# Designing a minibinder for a Paracoccaceae LPS-assembly lipoprotein

The target was the LPS-assembly lipoprotein from Paracoccaceae.

Target sequence: MSSPDRRTLLLSGLGFGLAACGFTPAYAPNGPAAGLQGTIRLAEPSDKNAFDFVERMEERLGKPKEARYDLTYRITTTVESVGLQTDNTYTRYSIIGTIDWGVIDHATGERVTGGVARNFTSYSATGSTVAGLSAEEDAGYRLMRMLADQIVTQLVGTASRWAP

Starting binder: QSPAYNLFQYFLQKFRKLRRLYREAKRIPTDTEENRRRRDRLLEQIEDLYEKLMEEFQRFLRRYFRLR

This is the structural model for those sequences.
Amino acid sequence: MSSPDRRTLLLSGLGFGLAACGFTPAYAPNGPAAGLQGTIRLAEPSDKNAFDFVERMEERLGKPKEARYDLTYRITTTVESVGLQTDNTYTRYSIIGTIDWGVIDHATGERVTGGVARNFTSYSATGSTVAGLSAEEDAGYRLMRMLADQIVTQLVGTASRWAP
Amino acid sequence: QSPAYNLFQYFLQKFRKLRRLYREAKRIPTDTEENRRRRDRLLEQIEDLYEKLMEEFQRFLRRYFRLR
């Protein structure tokens, strides 16, 4: 990857030097997530939402060679109209997503943690049908990534309780 | 019925839908400037969606077929 974003990471380098600001990346070598990297296998995705969710989870937690934990999930989404225009039409929509997830110790088969993550994104359906399809796809993609980030935060924040 | 099969079918359905939309947009008459601009905008939007869908499909292939 030759992205200019790596060169703009001078703030990241300053961030390391400014750790006294109380900001620690979850994936720092000595951070709370370091022990979780490569230990959690996601159930195989079978639809687009699950594919986007699993992709983000693996970006954050790594892909295991030999997992200690299996993470299961059930994703549901609904689309709701938001805001009535003066001509009694809706041009904004909200996608609401819920992920019911659990973590199973691979060796024992016991559920060691779990929870429910819920979030939403919105999009505008304006212009052509094609523009609306693009906006909806992007909103759904963003929603799955937001839900994944929420779950990672909970996994990391509670790891001392379930992942000794 | 496998997760990979379901995802493959999702991508096939999306590619077929974009192909239909592209054909429909090409049938818009170019007899007026308004129609020409409408046709060109739709074609460009469909091409953009095709590129995004292709990138997603390539990531799907890399997951199941060790492609980069």
């Amino acid at each position: 990857m030759s992205s200019p974003d790596r060169r703009t990471l001078l703030l990241s380098g300053l961030g390391f030097g400014l750790a006294a600001c109380g900001f620690t990346p979850a994936y720092a070598p000595n951070g709370p997530a370091a022990g979780l990297q490569g230990t959690i296998r996601l159930a195989e995705p079978s639809d687009k939402n699950a594919f986007d969710f699993v992709e983000r989870m693996e970006e954050r937690l790594g892909k295991p060679k030999e997992a200690r934990y299996d993470l299961t999930y059930r994703i549901t989404t609904t689309v709701e109209s938001v805001g009535l225009q003066t001509d009694n039409t809706y041009t904004r929509y909200s996608i609401i997503g819920t992920i019911d997830w659990g973590v199973i110790d691979h060796a024992t088969g016991e559920r060691v943690t779990g929870g429910v993550a819920r979030n939403f994104t919105s999009y505008s359906a304006t212009g052509s049908t094609v523009a609306g399809l693009s906006a909806e796809e992007d909103a759904g993609y963003r929603l799955m990534r937001m839900l994944a980030d929420q779950i990672v935060t909970q996994l990391v924040g509670t790891a001392s309780r379930w992942a000794p | 019925q496998s997760p990979a099969y379901n995802l493959f079918q999702y991508f096939l359905q999306k590619f077929r839908k974009l192909r239909r939309l592209y054909r429909e947009a090409k049938r818009i008459p170019t007899d007026t400037e308004e129609n020409r601009r409408r046709r060109d905008r739709l074609l460009e939007q469909i091409e953009d969606l095709y590129e995004k869908l292709m990138e997603e499909f390539q990531r799907f292939l890399r997951r199941y077929f060790r492609l980069r």

None of these binders was made or tested, so all structures and binding effects are computed predictions.

## The region around target Lys48 and Phe51

The first variant was Asn6→Val + Tyr10→Phe + Lys17→Pro + Glu56→Pro. In the binder's helix 1, Asn6 had grazed target Ser46 and Lys17 had grazed target Leu133, while Tyr10 lay against target Lys48 and hydrogen-bonded to target Glu137. Glu56, in helix 2, had formed a salt bridge with that same lysine. In simulations, this variant bound far less favorably than the starting design, which remained the current lead. No reliable pose emerged. Proline lacks the backbone NH that a helix needs, so both helices may have been disrupted, and the tyrosine hydroxyl and the glutamate charge were gone as well.

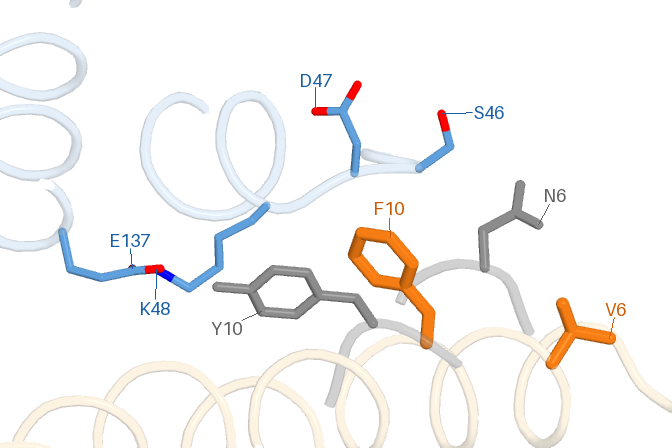
Tyr10→Phe and Asn6→Val, laid onto the earlier pose near target Ser46, Asp47, Lys48 and Glu137, with old side chains gray, new ones orange and target residues blue. Only one of the repeated predictions is pictured each time, with dashes for its possible hydrogen bonds; a bond that most other predictions lack is treated as absent in the text.

Next came Pro3→Leu + Glu56→Tyr + Arg59→Lys + Arg63→Phe. Pro3 had rested on target Glu44 and Ser46. The other three had formed salt bridges: Glu56 with target Lys48, Arg59 with target Glu55, and Arg63 with target Glu44 and Glu58. The predicted outcome was a loss of affinity, and the variant was dropped. Its placement on the target was uncertain. Lysine preserves a positive charge, but tyrosine and phenylalanine cannot form salt bridges, which may explain the loss.

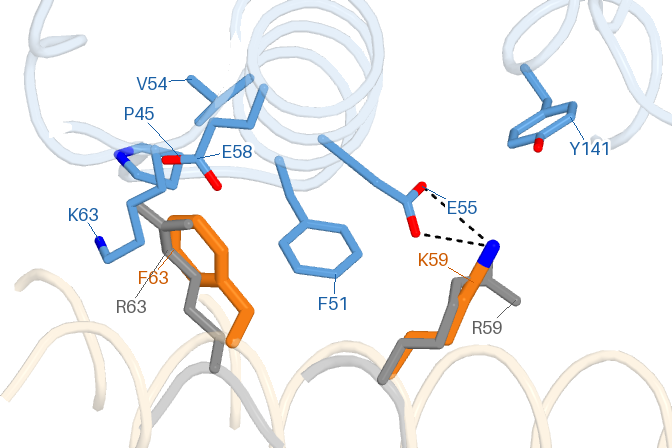
Arg63→Phe and Arg59→Lys, with target residues including Phe51, Glu55, Glu58 and Lys63.

In Leu7→Tyr + Tyr10→Phe + Glu56→Asp + Arg59→Phe, the original leucine had packed against target Pro45, Asp47 and Phe51. Tyr10, Glu56 and Arg59 had made their polar contacts with target Glu137, Lys48 and Glu55, respectively. The combination was predicted to weaken binding greatly and was set aside. It gave no dependable pose. Added bulk at position 7, a missing hydroxyl, a shorter acid and a lost positive charge could each have contributed.

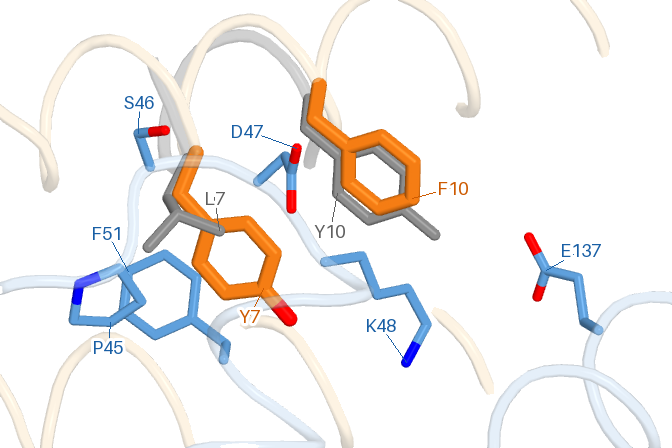
Leu7→Tyr and Tyr10→Phe, with target Pro45, Asp47, Lys48, Phe51 and Glu137.

Leu7→Phe changed only the leucine lying against target Pro45, Asp47 and Phe51. Modeling suggested that the binder lost affinity, so leucine stayed. The variant could not be placed with confidence. Both side chains are hydrophobic, so shape was the likelier problem: a rigid ring may not fit where the smaller leucine did, which would also apply to the tyrosine tried before.

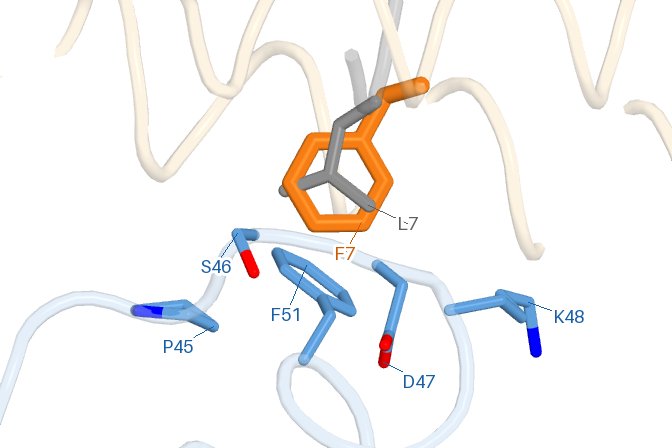
Leu7→Phe beside target Pro45, Ser46, Asp47, Lys48 and Phe51.

Tyr10→Ala removed the ring that lay on target Lys48 and the hydroxyl that reached target Glu137. The simulated variant bound far less favorably than the current lead and was discarded. No trustworthy pose was found. Tyrosine probably suits this spot because it can cover the hydrocarbon stem of a lysine while donating a hydrogen bond to a carboxylate. Alanine does neither, so the result did not reveal which role mattered more.

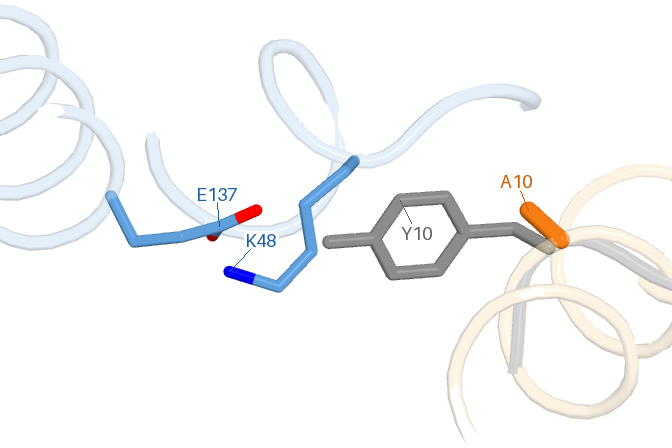
Tyr10→Ala laid onto the earlier pose, with target Lys48 and Glu137.

## The periphery and the patch at target Val130

Gln58→Arg altered a helix 2 residue with no persistent target contact. Here the prediction was a gain of affinity, and the variant became the current lead. Arg58 made no lasting contact either, so the contacts did not explain the gain. An indirect effect on helix stability or overall charge was possible.

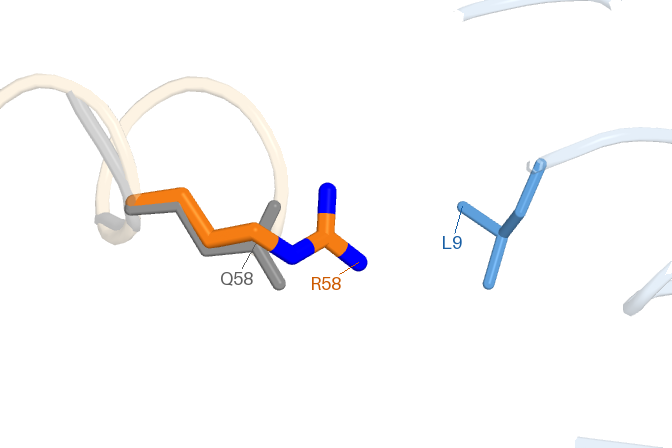
Gln58→Arg, with the old binder laid onto the new pose and target Leu9 drawn.

Leu12→Met + Leu21→Phe + Tyr50→Arg + Met54→Glu followed. Of the original residues, only Leu21 in helix 1 had reached the target, brushing Val130 and Leu133. The set was predicted to improve binding, and all four substitutions entered the current lead. Phe21 now packed against those two target residues, while the other three positions stayed off the interface. A larger nonpolar side chain covering a hydrophobic patch was a plausible reason, but Leu21→Phe was never tried alone and could not be given the credit.

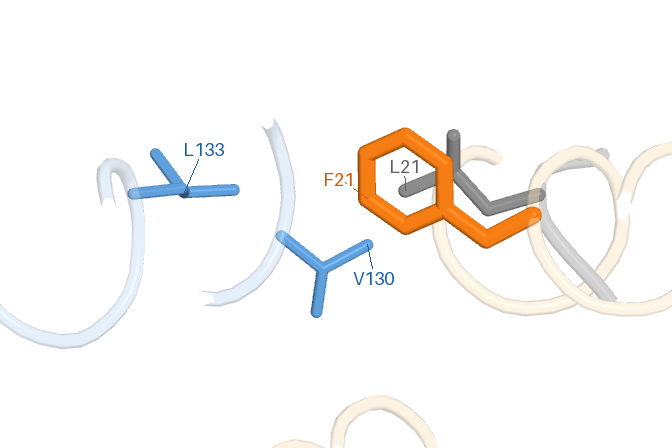
Leu21→Phe with target Val130 and Leu133.

The next variant was Phe21→Tyr + Leu42→Val + Leu49→Asn + Lys52→Leu. Phe21, Leu42 and Leu49 had all packed on target Val130, with Phe21 also on target Leu133 and Leu49 on target Ser134. Lys52 had hydrogen-bonded to that serine and formed a salt bridge with target Asp138. Modeling suggested a large loss of affinity, and the current lead was kept. Tyr21 held its contacts and added target Thr129, and Asn49 hydrogen-bonded to the backbone of target Val130, but Val42 and Leu52 no longer engaged the target. The new contacts apparently could not make up for thinner hydrophobic cover and the lost salt bridge.

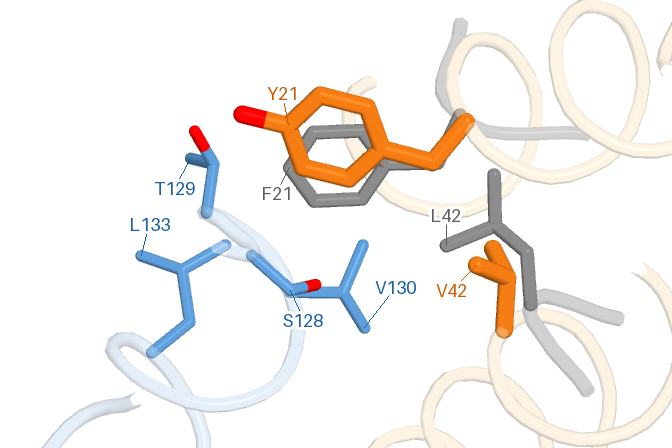
Phe21→Tyr and Leu42→Val, with target Ser128, Thr129, Val130 and Leu133.

Thr30→Glu lay in the loop between the binder's helices, where threonine had made no steady target contact. In simulations, the variant bound about as favorably as the current lead and was not adopted. Glu30 also stayed clear of the target, presumably leaving its charge without a partner there.

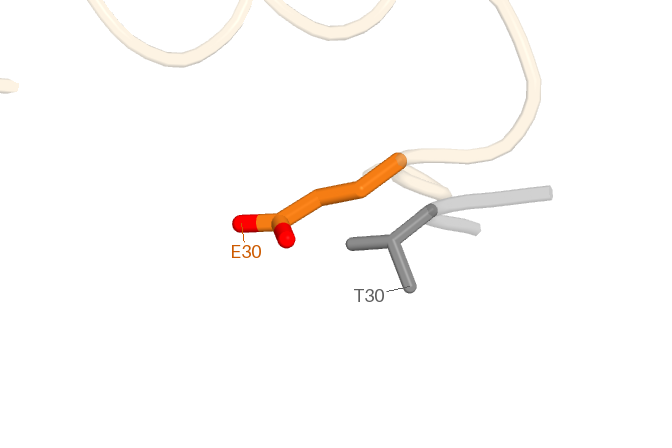
Thr30→Glu, with no target residue near enough to draw.

## The edge at target Glu44 and positions along both helices

Tyr64→Phe removed a hydroxyl near the end of helix 2, where the tyrosine had hydrogen-bonded to target Glu44. The computed outcome was a gain of affinity, making this the current lead. Phe64 packed against target Glu44 and Phe51, and binder Glu56 now sat near the like-charged target Asp52. An exposed hydrogen bond is often worth little because water competes for it, and giving it up may have let the ring settle against the target's phenylalanine.

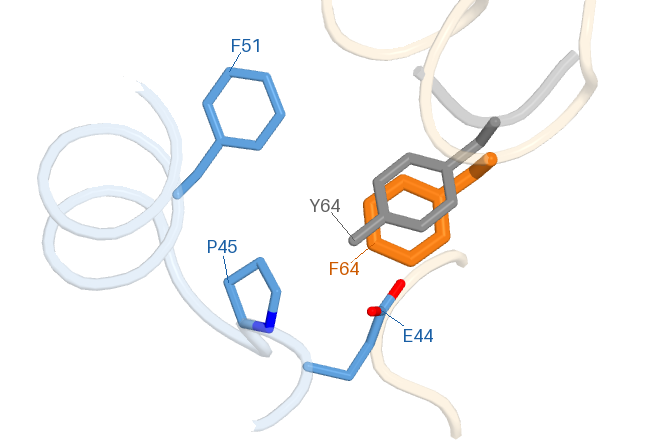
Tyr64→Phe with target Glu44, Pro45 and Phe51.

Arg23→Gln neutralized a helix 1 residue that had no regular contact with the target. It was predicted to have essentially no effect on binding, and arginine was retained. Gln23 was likewise off the interface, suggesting that this charge mattered little.

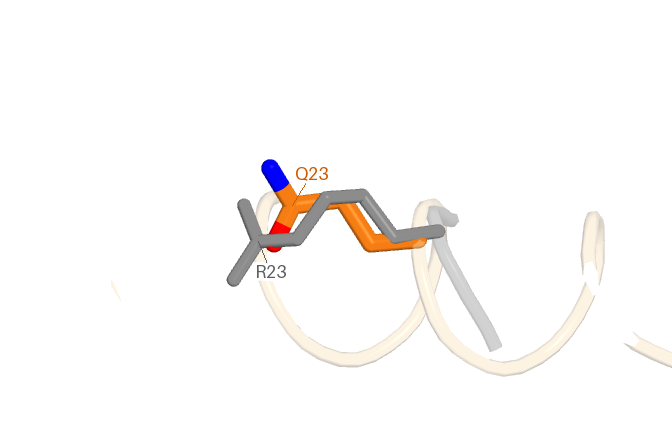
Arg23→Gln, with no target residue close enough to show.

Leu7→Val + Ile46→Ala + Lys52→Asp + Phe60→Gly involved both helices. Leu7 had packed on target Asp47 and Phe51, Ile46 on target Val130, and Phe60 on target Phe51, while Lys52 had paired with target Asp138. According to the modeling, the binder lost much of its affinity, and the variant was abandoned. No credible pose remained. The smaller side chains probably left gaps at both hydrophobic patches, and Asp52 would have faced a target carboxylate. Glycine may also have loosened helix 2.

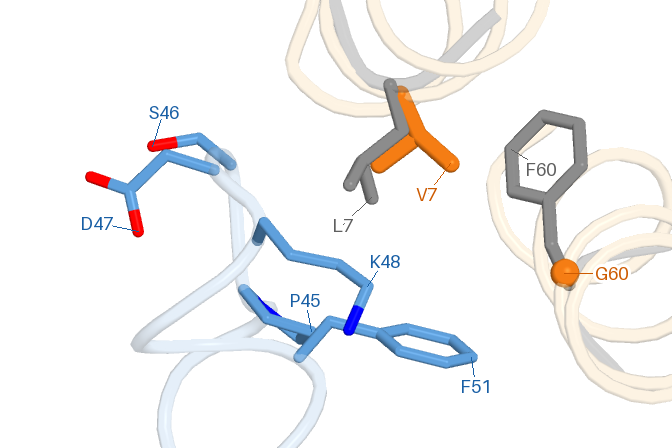
Leu7→Val and Phe60→Gly laid onto the earlier pose, with target Pro45, Asp47, Lys48 and Phe51.

Tyr5→Glu replaced an early helix 1 residue that made no sustained target contact. The simulated complex was about as favorable as that of the current lead, which stayed in place. Glu5 found no partner on the target, which probably explains why so different a side chain was tolerated.

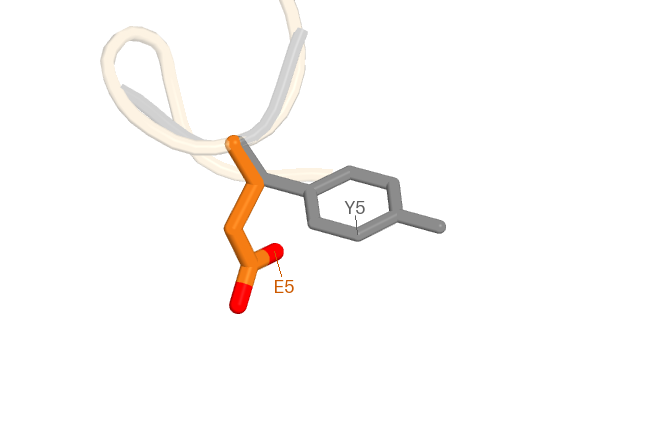
Tyr5→Glu, with no target residue within drawing range.

## The central contacts and the binder's ends

In Phe11→Gln + Lys14→Arg + Gln45→Glu + Phe64→Met, Phe11 had lain against target Lys48 and Lys14 had formed a salt bridge with target Glu137. Gln45 had hydrogen-bonded to target Ser128 and touched target Val130, and Phe64 had packed on target Glu44 and Phe51. A large loss of affinity was predicted, so none was kept. Glu45 preserved the glutamine's contacts, but Gln11 and Met64 fell away from the target. Arg14 kept the salt bridge while pressing against the like-charged target Lys48, and binder Tyr10 lost its hydrogen bond. Lost aromatic packing and a disturbed polar network were both plausible causes, despite new contacts from binder Leu49 and Arg59.

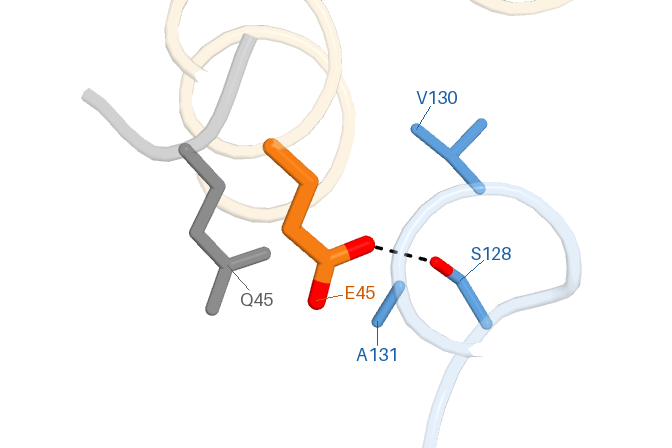
Gln45→Glu with target Ser128, Val130 and Ala131.

Phe60→Ile changed a helix 2 ring that rested on target Phe51. The substitution was predicted to weaken binding sharply and was rejected. Ile60 still touched that residue, but the surroundings shifted: binder Leu7 left target Phe51 for Lys48, binder Pro3 lost target Glu44, and binder Arg59 gained a salt bridge with target Asp52. Hydrophobicity alone did not seem sufficient. The broad, flat ring may both fit the target's phenylalanine and hold neighboring binder residues in position.

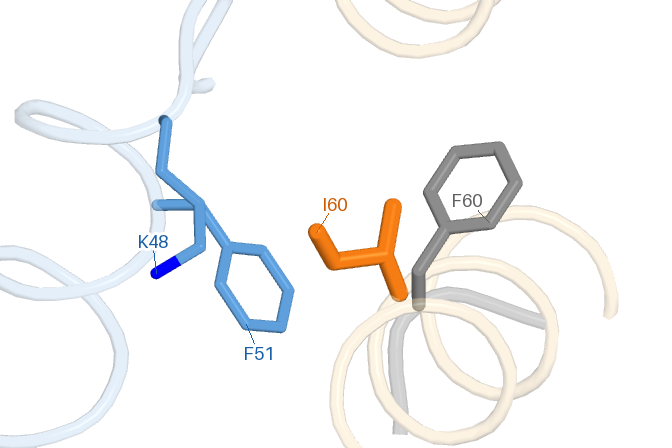
Phe60→Ile with target Lys48 and Phe51.

Pro3→Val + Tyr10→Glu + Gln45→Ser + Phe60→Leu came next. Pro3 had touched target Glu44 and Ser46, Tyr10 target Lys48 and Glu137, Gln45 target Ser128 and Val130, and Phe60 target Phe51. Modeling pointed to a steep drop in affinity, leaving the current lead unchanged. Val3 kept only target Glu44, Glu10 merely skimmed target Asp47 and Lys48, and Ser45 lacked the hydrogen bond to target Ser128. Leu60 still met target Phe51, but binder Glu56 lost its salt bridge. The result agreed with the single substitutions at positions 10 and 60, though blame could not be apportioned.

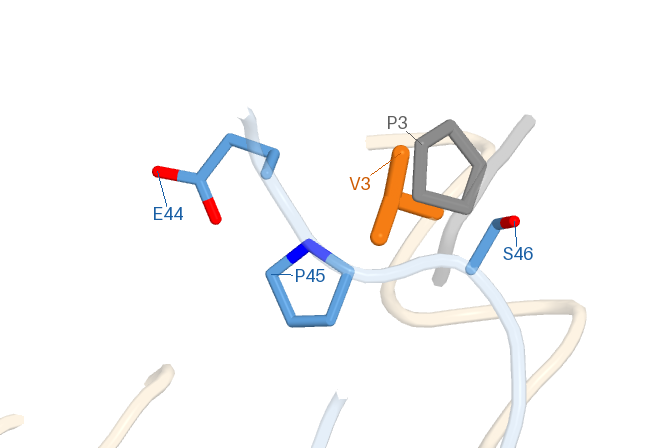
Pro3→Val with target Glu44, Pro45 and Ser46.

Arg66→Gly removed a side chain from the binder's C-terminal tail that had no stable target contact. In simulations, the variant bound about as well as the current lead and was not carried forward. Gly66 made no steady contact either, consistent with a tail that contributes little at this position.

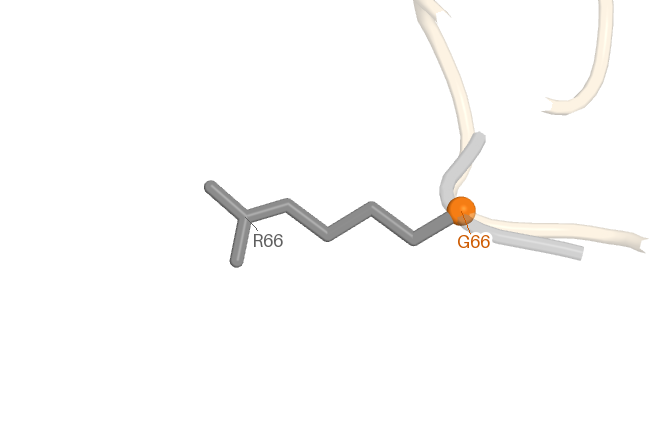
Arg66→Gly, with no target residue near enough to appear.

## What the predictions favor against this target

The best design carried Leu12→Met + Leu21→Phe + Tyr50→Arg + Met54→Glu + Gln58→Arg + Tyr64→Phe. It had a confidently modeled interface and was predicted to bind far better than the starting binder.

Final binder: QSPAYNLFQYFMQKFRKLRRFYREAKRIPTDTEENRRRRDRLLEQIEDLREKLEEEFRRFLRRFFRLR

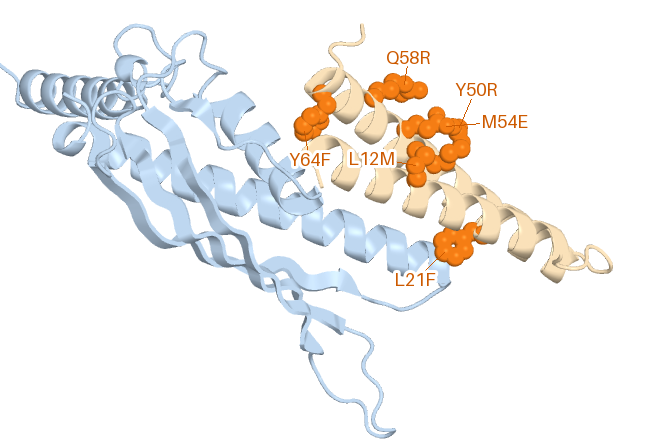
The whole final complex, with the target pale blue, the binder pale orange and side chains that differ from the start as orange spheres.

The predictions favored well-fitted nonpolar cover on two patches. Around target Phe51, single substitutions supported binder Leu7 over phenylalanine, Phe60 over isoleucine and Phe64 over tyrosine. Around target Val130 and Leu133, the favored set was binder Phe21, Leu42, Ile46 and neighboring Leu49, with Gln45 hydrogen-bonding to target Ser128, although these were only changed in groups.

Between the patches, the predictions favored binder Tyr10 spanning target Lys48 and Glu137, with Phe11 alongside. The best design also matched the target's charges: binder Lys14 to Glu137, Lys52 to Asp138, Glu56 to Lys48, Arg59 to Glu55, and Arg63 to Glu44 and Glu58. None of these pairs was tested alone.

Binder positions 5, 23, 30 and 66 tolerated the changes tried, and arginine was favored at 58 for reasons the contacts did not reveal. The predictions argued against a ring at position 7 and against losing the rings at 10 or 60. Less directly, they disfavored prolines within the helices, smaller side chains on either hydrophobic patch, and removing or reversing the charges that pair with the target.